User: The target is an ADP-ribosyltransferase from Pseudomonas aeruginosa: AFEKSGQAEQVVKTFRGTRGGDAFNAVEEGKVGHDDGYLSTSLNPGVARSFGQGTISTVFGRSGIDVSGISNYKKEKEILYNKETDMRVLLSASDEQGVTRRVLEEAA

The starting nanobody, numbered sequentially like the target, is: EVKLVESGGGLVQPGGSLRLSCAASGSISIFAIIGWYRQTPGKQRDLVADIILEDLLNYGDSVKGRFTISRDNTKNTVYLQMNSLKPEDTAVYYCYGVRLSYGAYWGQGTQVTVSS

Predicted structure:
Amino acid sequence: AFEKSGQAEQVVKTFRGTRGGDAFNAVEEGKVGHDDGYLSTSLNPGVARSFGQGTISTVFGRSGIDVSGISNYKKEKEILYNKETDMRVLLSASDEQGVTRRVLEEAA
Amino acid sequence: EVKLVESGGGLVQPGGSLRLSCAASGSISIFAIIGWYRQTPGKQRDLVADIILEDLLNYGDSVKGRFTISRDNTKNTVYLQMNSLKPEDTAVYYCYGVRLSYGAYWGQGTQVTVSS
């Protein structure tokens, strides 16, 4: 389990792209939800490029852990959030091409 | 409550330029994201441009290279400079901001029409 002692003083912005929807599809704007699993994000905004009918998320949080030192994907600067980390959906908007843009904020 | 008010819309010929302004009634530094969406009747809103945490600029693919977003914290205003306008840029342009812990804020919109 993750421990949150020493949590970052500043909010960290990270990015995530998925094909299709994600765990936050059913979460109304302003409400809190979570992914049952780990939430993988990146400091690199290019990782979140659209995947056709996918989801592009901007994630603001403080408890994510930099796993680039132990990841096969070191160039991606992966920031991992623990399982079931609560996130508030600040914005969800879909465009004409079916791509959903979402903004998430880690809930206290 | 902070409000966002757009100005600068209007009618312009193809190839022309417009500059949109979005004035906040308070500090724009409270917004983690601030920028512009646009909407054509009967369609969904599309991202035009935004600024994340004052230094990351994003642009929609159809406007990249033609539009420039900027902000002036002393005037609590965000700007959208629109050059080389095309008929397809005709839309209502909305200023928006995302405030951490509070959510999204939207202006009332300003019409931009690109037509001969």

Expert: All structures and binding effects here are computed rather than measured, so they may be mistaken.

User: Binder Leu53 (CDR2) rests against target Lys13 and Phe60, and Ser101 (CDR3) hydrogen-bonds to target Glu105. Do Leu53→Phe and Ser101→Pro weaken binding?

Expert: Yes, it is predicted to be weaker, and no reliable pose emerges. Proline lacks serine's hydroxyl and backbone NH, which may cost the bonds to Glu105.

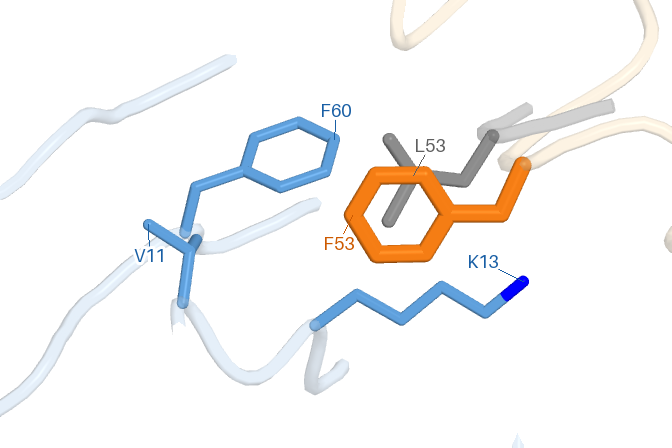
Leu53→Phe near target Val11, Lys13 and Phe60, with the old side chain gray, the new one orange and target residues blue. Only one of the repeated predictions is pictured each time, with dashes for its possible hydrogen bonds; the text follows the consensus of the predictions, so the two can differ.

User: Binder Asp55 (CDR2) forms a salt bridge with target Lys13, and Leu100 (CDR3) contacts target Val11, Phe60 and Glu105. Evaluate Asp55→Ile with Leu100→Val: better, worse or equivalent?

Expert: Worse, by prediction, with an uncertain placement. Isoleucine cannot pair with lysine, and valine may fall short of leucine's partners.

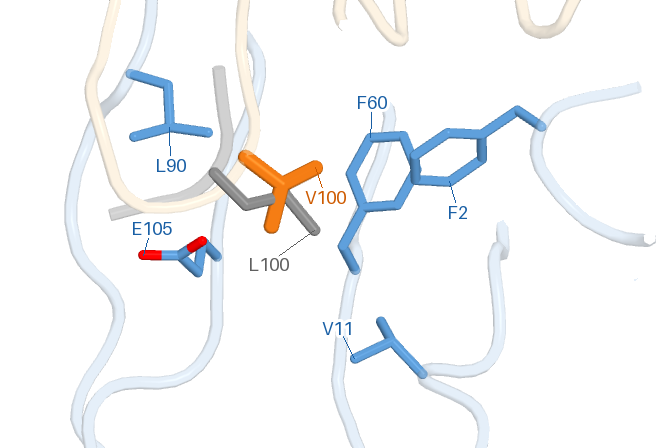
Leu100→Val near target Val11, Phe60 and Glu105.

User: Binder Leu56 (CDR2) leans on target Phe15, while Arg99 (CDR3) grazes target Leu90. Would you keep Leu56→Arg with Arg99→Phe?

Expert: Drop it; predicted binding suffers and the pose is unresolved. Arginine may be unwelcome near target Lys13.

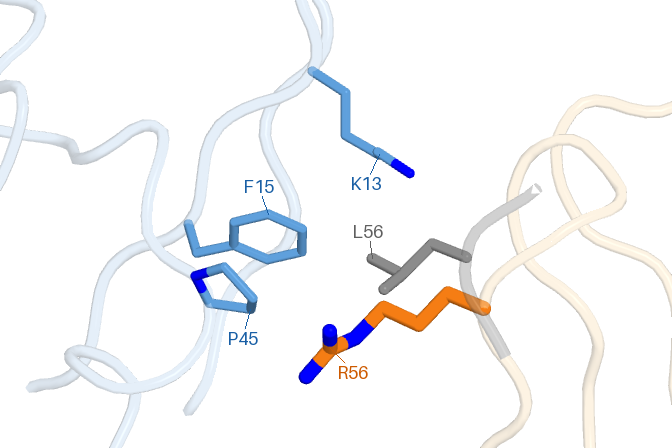
Leu56→Arg near target Lys13, Phe15 and Pro45.

User: Binder Leu53 contacts target Lys13 and Phe60, Leu57 (CDR2) has no lasting partner, and Ala104 (CDR3) brushes target Leu90 and Leu91. Do Leu53→Asp, Leu57→Phe and Ala104→Leu weaken binding?

Expert: No, predicted binding is much stronger, and this becomes the baseline. Asp53 takes over Asp55's salt bridge to Lys13, Leu104 and framework Tyr37 settle against Leu91, and Phe57 stays unengaged. Charge pairing and added hydrophobic contact plausibly both help.

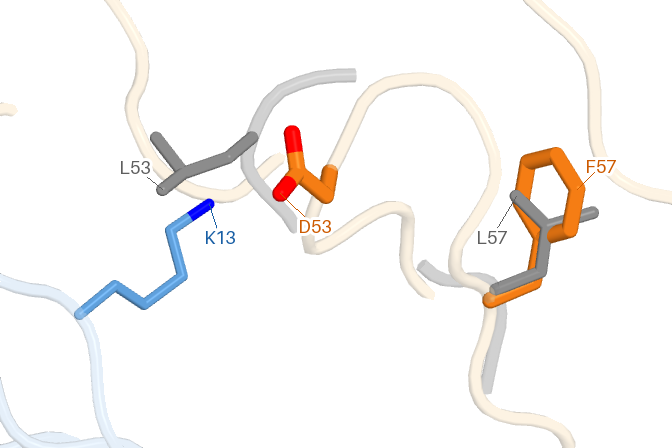
Leu53→Asp and Leu57→Phe with target Lys13, the old binder overlaid on the new pose.

User: Binder Ala32 (CDR1) touches target Phe60, Gly103 (CDR3) skims target Leu90, and Leu104 contacts target Leu91. How do Ala32→Gln, Gly103→Leu and Leu104→Val compare?

Expert: Much worse in the model, which cannot place the binder reliably. Enlarging two small residues may crowd the interface.

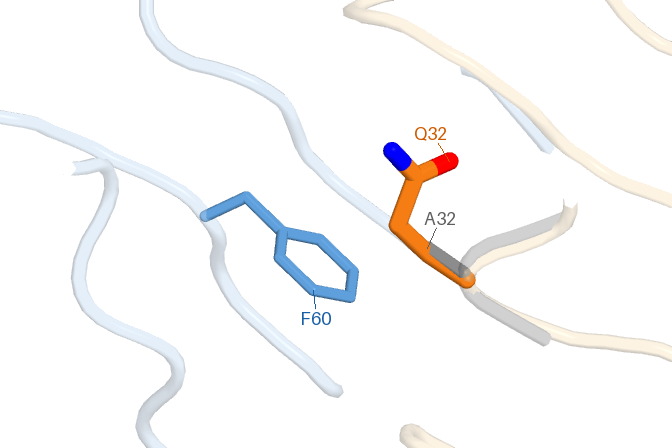
Ala32→Gln near target Phe60, the mutant overlaid on the baseline pose.

User: Binder Ile33 (CDR1) covers target Thr58, Phe60 and Val103, and Asp50 (CDR2) pairs with target Arg101. Keep or drop Ile33→Leu with Asp50→Trp?

Expert: Drop it; expected binding falls sharply, with no dependable pose. Tryptophan adds bulk and removes the charge that likely suits Arg101.

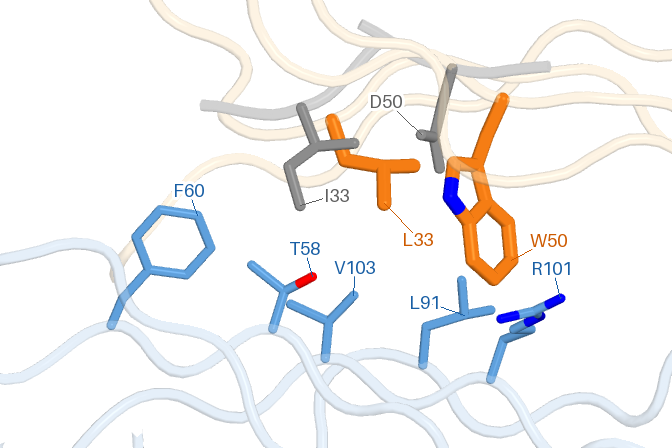
Ile33→Leu and Asp50→Trp near target Thr58, Phe60, Arg101 and Val103.

User: Binder Ala32 touches target Phe60, while Ile52 (CDR2) contacts target Phe15 and makes a backbone hydrogen bond with target Lys13. Do Ala32→Ile and Ile52→Trp weaken binding?

Expert: Yes, greatly, according to the prediction, and the docking is doubtful. Two larger side chains may not fit together here.

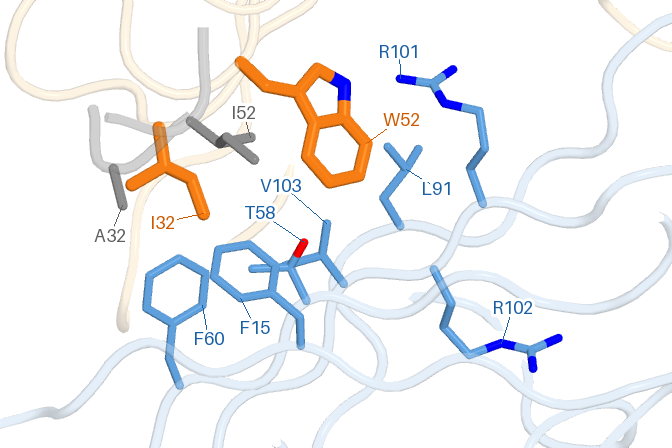
Ile52→Trp and Ala32→Ile near target Phe15, Thr58 and Phe60.

User: Binder Ile33 covers target Thr58, Phe60 and Val103, Tyr59 (CDR2) has no stable contact, and Leu104 meets target Leu91. Evaluate Ile33→Glu, Tyr59→Lys and Leu104→Trp.

Expert: A far worse binder, as modelled. Glu33 pairs with target Arg101 and Trp104 still meets Leu91, but the pose shifts, separating binder Asp53 from Lys13 and Tyr37 from Leu91. A charge may suit this largely hydrophobic patch poorly.

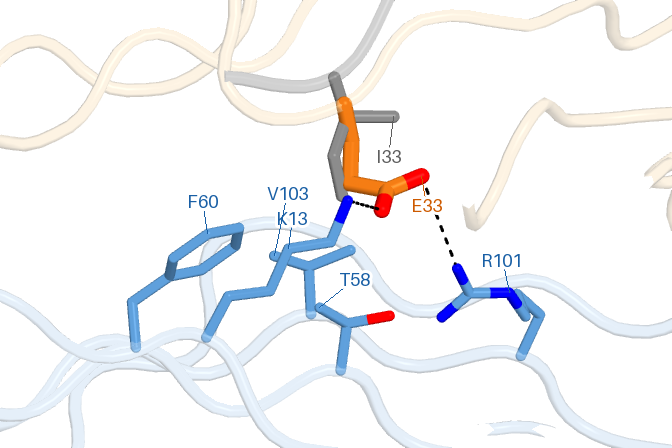
Ile33→Glu near target Thr58, Phe60, Arg101 and Val103.

User: Binder Asp50 pairs with target Arg101, Leu56 lies against target Phe15 and Pro45, and Leu104 against target Leu91. Would you keep Asp50→Ser, Leu56→Ser and Leu104→Ile?

Expert: No; predicted binding drops steeply and no clear pose forms. Losing Asp50's charge is one plausible cause.

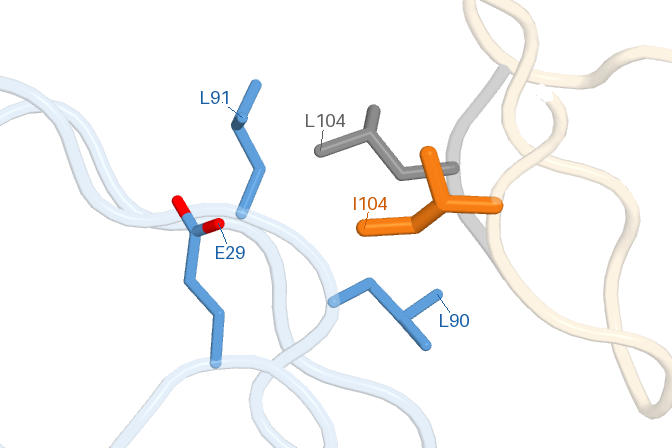
Leu104→Ile near target Glu29, Leu90 and Leu91.

User: Binder Ile52 engages target Lys13 and Phe15, while Tyr59 has no consistent partner. Do Ile52→Phe and Tyr59→Leu make a weaker binder?

Expert: Yes, a much weaker one by prediction. Phe52 contacts target Lys13, Phe15 and Phe60, but the backbone hydrogen bond disappears and binder Leu56 leaves Phe15. The ring may displace its neighbor.

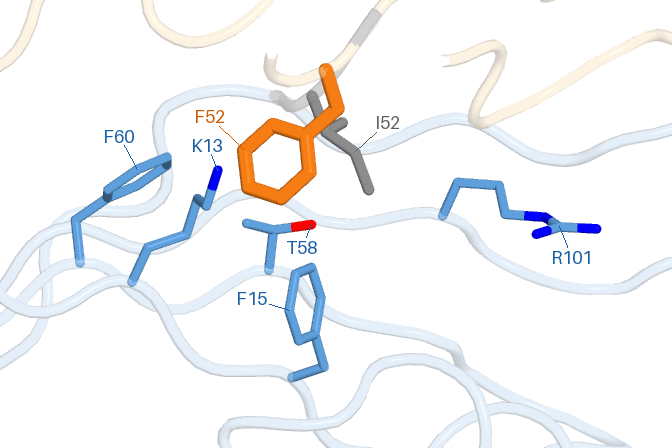
Ile52→Phe near target Lys13, Phe15 and Phe60.

User: Binder Asp53 pairs with target Lys13, Ser101 bonds to target Glu105, and Leu104 contacts target Leu91. Are Asp53→Leu, Ser101→Gly and Leu104→Ala better, worse or equivalent?

Expert: Far worse, computationally. Binder Asp55 reclaims Lys13, Gly101 keeps only the backbone bond, Ala104 hardly reaches Leu91, and Asp50 loses target Arg101. Two substitutions are reversions, suggesting that Asp53, Leu104 or both matter, though the glycine confounds this.

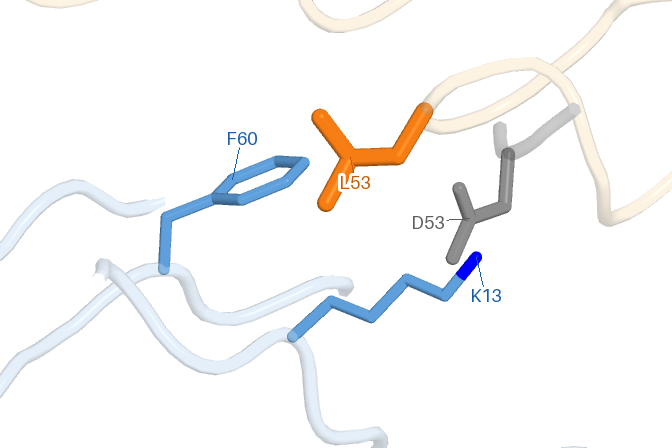
Asp53→Leu near target Lys13 and Phe60, the old binder overlaid on the new pose.

User: Binder Asp53 pairs with target Lys13, and Leu100 sits against target Phe60 and Glu105. Keep or drop Asp53→Thr with Leu100→Arg?

Expert: Drop it; modelled binding suffers badly and the pose is uncertain. Threonine forfeits the salt bridge, and arginine may replace leucine poorly beside Phe60.

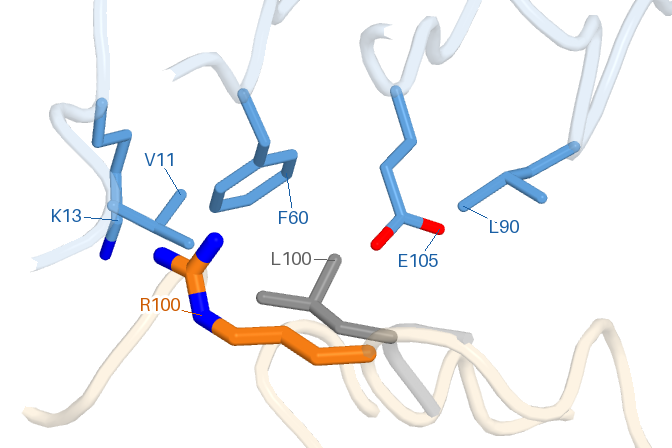
Leu100→Arg near target Phe60 and Glu105, the mutant overlaid on the baseline pose.

User: Binder Ile33 covers target Thr58, Phe60 and Val103, Ile52 engages target Lys13 and Phe15, and Tyr96 (CDR3) meets target Leu91. Do Ile33→Val, Ile52→Trp and Tyr96→Leu weaken binding?

Expert: Yes, the predicted loss is large. Leu96 retains Leu91, but Val33 only grazes Val103. Trp52 spreads across target Phe15, Thr58, Arg101 and Val103 without the backbone bond, perhaps intruding on position 33's space.

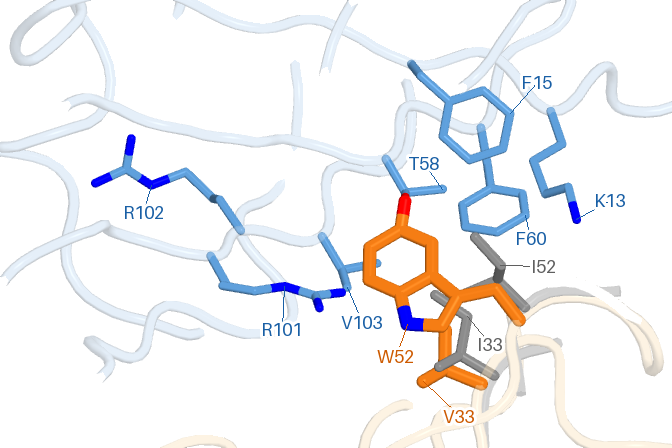
Ile52→Trp and Ile33→Val near target Phe15, Thr58, Arg101 and Val103.

User: Binder Leu56 contacts target Phe15 and Pro45, and Leu100 target Phe60 and Glu105. Evaluate Leu56→Glu with Leu100→Ser.

Expert: Much worse in the prediction, without a trustworthy pose. Both put polar groups beside aromatic rings, probably sacrificing hydrophobic contact.

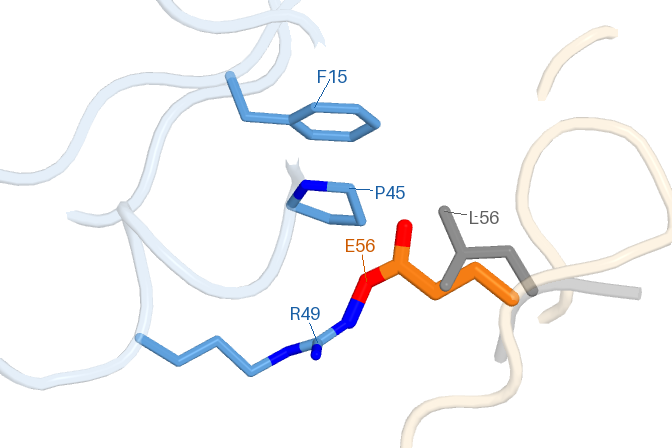
Leu56→Glu near target Phe15, Pro45 and Arg49.

User: Binder Leu56 contacts target Phe15 and Pro45, while Asn58 (CDR2) just reaches target Arg101. Would you keep Leu56→Pro with Asn58→Tyr?

Expert: Keep it as the baseline; predicted binding improves. Tyr58 lies against target Ile56 and Arg101 and hydrogen-bonds to target Asp95. Pro56 merely brushes target Arg49, but binder Phe57 now covers Phe15 and Pro45. The added aromatic contact likely outweighs Ile52's lost backbone bond.

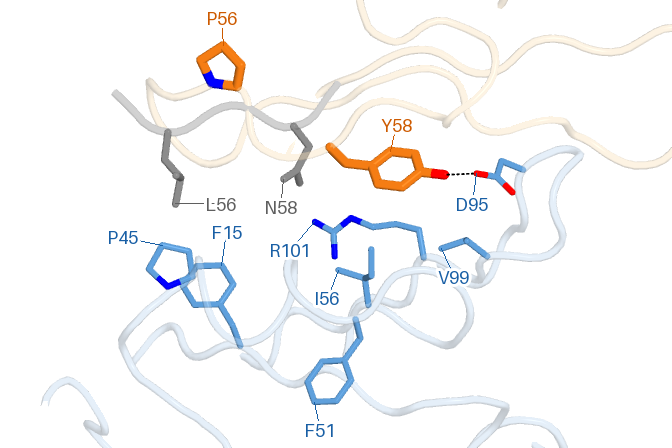
Asn58→Tyr and Leu56→Pro near target Phe15, Pro45, Ile56, Asp95 and Arg101.

User: Binder Asp50 pairs with target Arg101, while Tyr96 and Leu104 meet target Leu91. Do Asp50→Arg, Tyr96→Gly and Leu104→Trp weaken binding?

Expert: Yes, severely in the model, leaving the placement unclear. Arg50 probably repels Arg101, and glycine offers Leu91 no side chain.

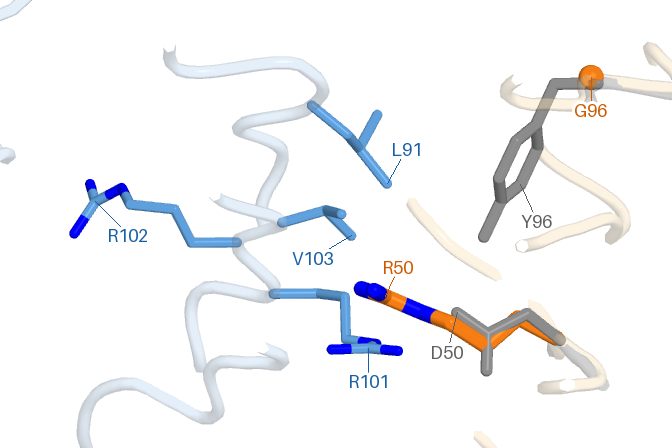
Asp50→Arg and Tyr96→Gly near target Leu91 and Arg101, the mutant overlaid on the baseline pose.

User: Binder Tyr58 contacts target Ile56 and Arg101 and bonds to target Asp95, while Tyr96 meets target Leu91. Evaluate Tyr58→Phe with Tyr96→Leu.

Expert: A better binder by prediction, and the new baseline. Phe58 nestles against target Ile56, Asp95 and Val99, Leu96 keeps Leu91, and binder Leu47 gains contact with Asp95. Tyr58's hydrogen bond and binder Arg45's salt bridge to target Glu29 vanish, so closer nonpolar packing may compensate.

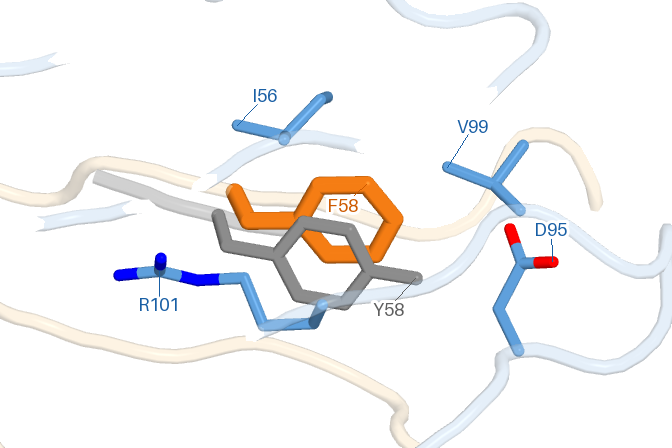
Tyr58→Phe near target Ile56, Asp95, Val99 and Arg101.

User: Which design is best overall?

Expert: That mutant, which has a confidently modelled interface and is predicted to bind far better than the start. It carries Leu53→Asp, Leu56→Pro, Leu57→Phe, Asn58→Phe, Tyr96→Leu and Ala104→Leu.

Its sequence is: EVKLVESGGGLVQPGGSLRLSCAASGSISIFAIIGWYRQTPGKQRDLVADIIDEDPFFYGDSVKGRFTISRDNTKNTVYLQMNSLKPEDTAVYYCLGVRLSYGLYWGQGTQVTVSS

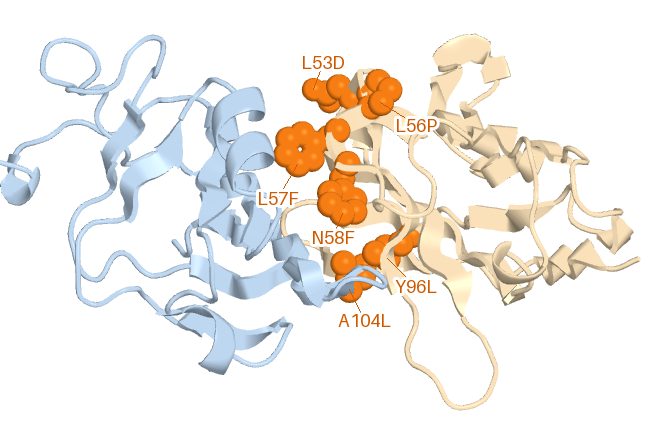
The whole final complex, target pale blue and binder pale orange, with side chains that differ from the start as orange spheres.

User: What does this target want from a binder?

Expert: The predictions favor hydrophobic coverage of its strands, anchored by polar pairs. Binder Asp50 and Asp53 complement target Arg101 and Lys13, and Ser101 hydrogen-bonds to target Glu105. Binder Ala32, Ile33 and Leu100 surround target Phe60, Ile52 meets target Phe15, and Leu96 and Leu104 cover target Leu91. Aromatic rings suit binder positions 57 and 58, reaching target Phe15, Pro45, Ile56 and Val99.

They disfavor removing either acidic anchor, enlarging binder residues 32 or 52, replacing Ile33, Leu100 or Leu104, and putting polar side chains at 56. Every mutant combines substitutions, so these individual preferences remain inferences.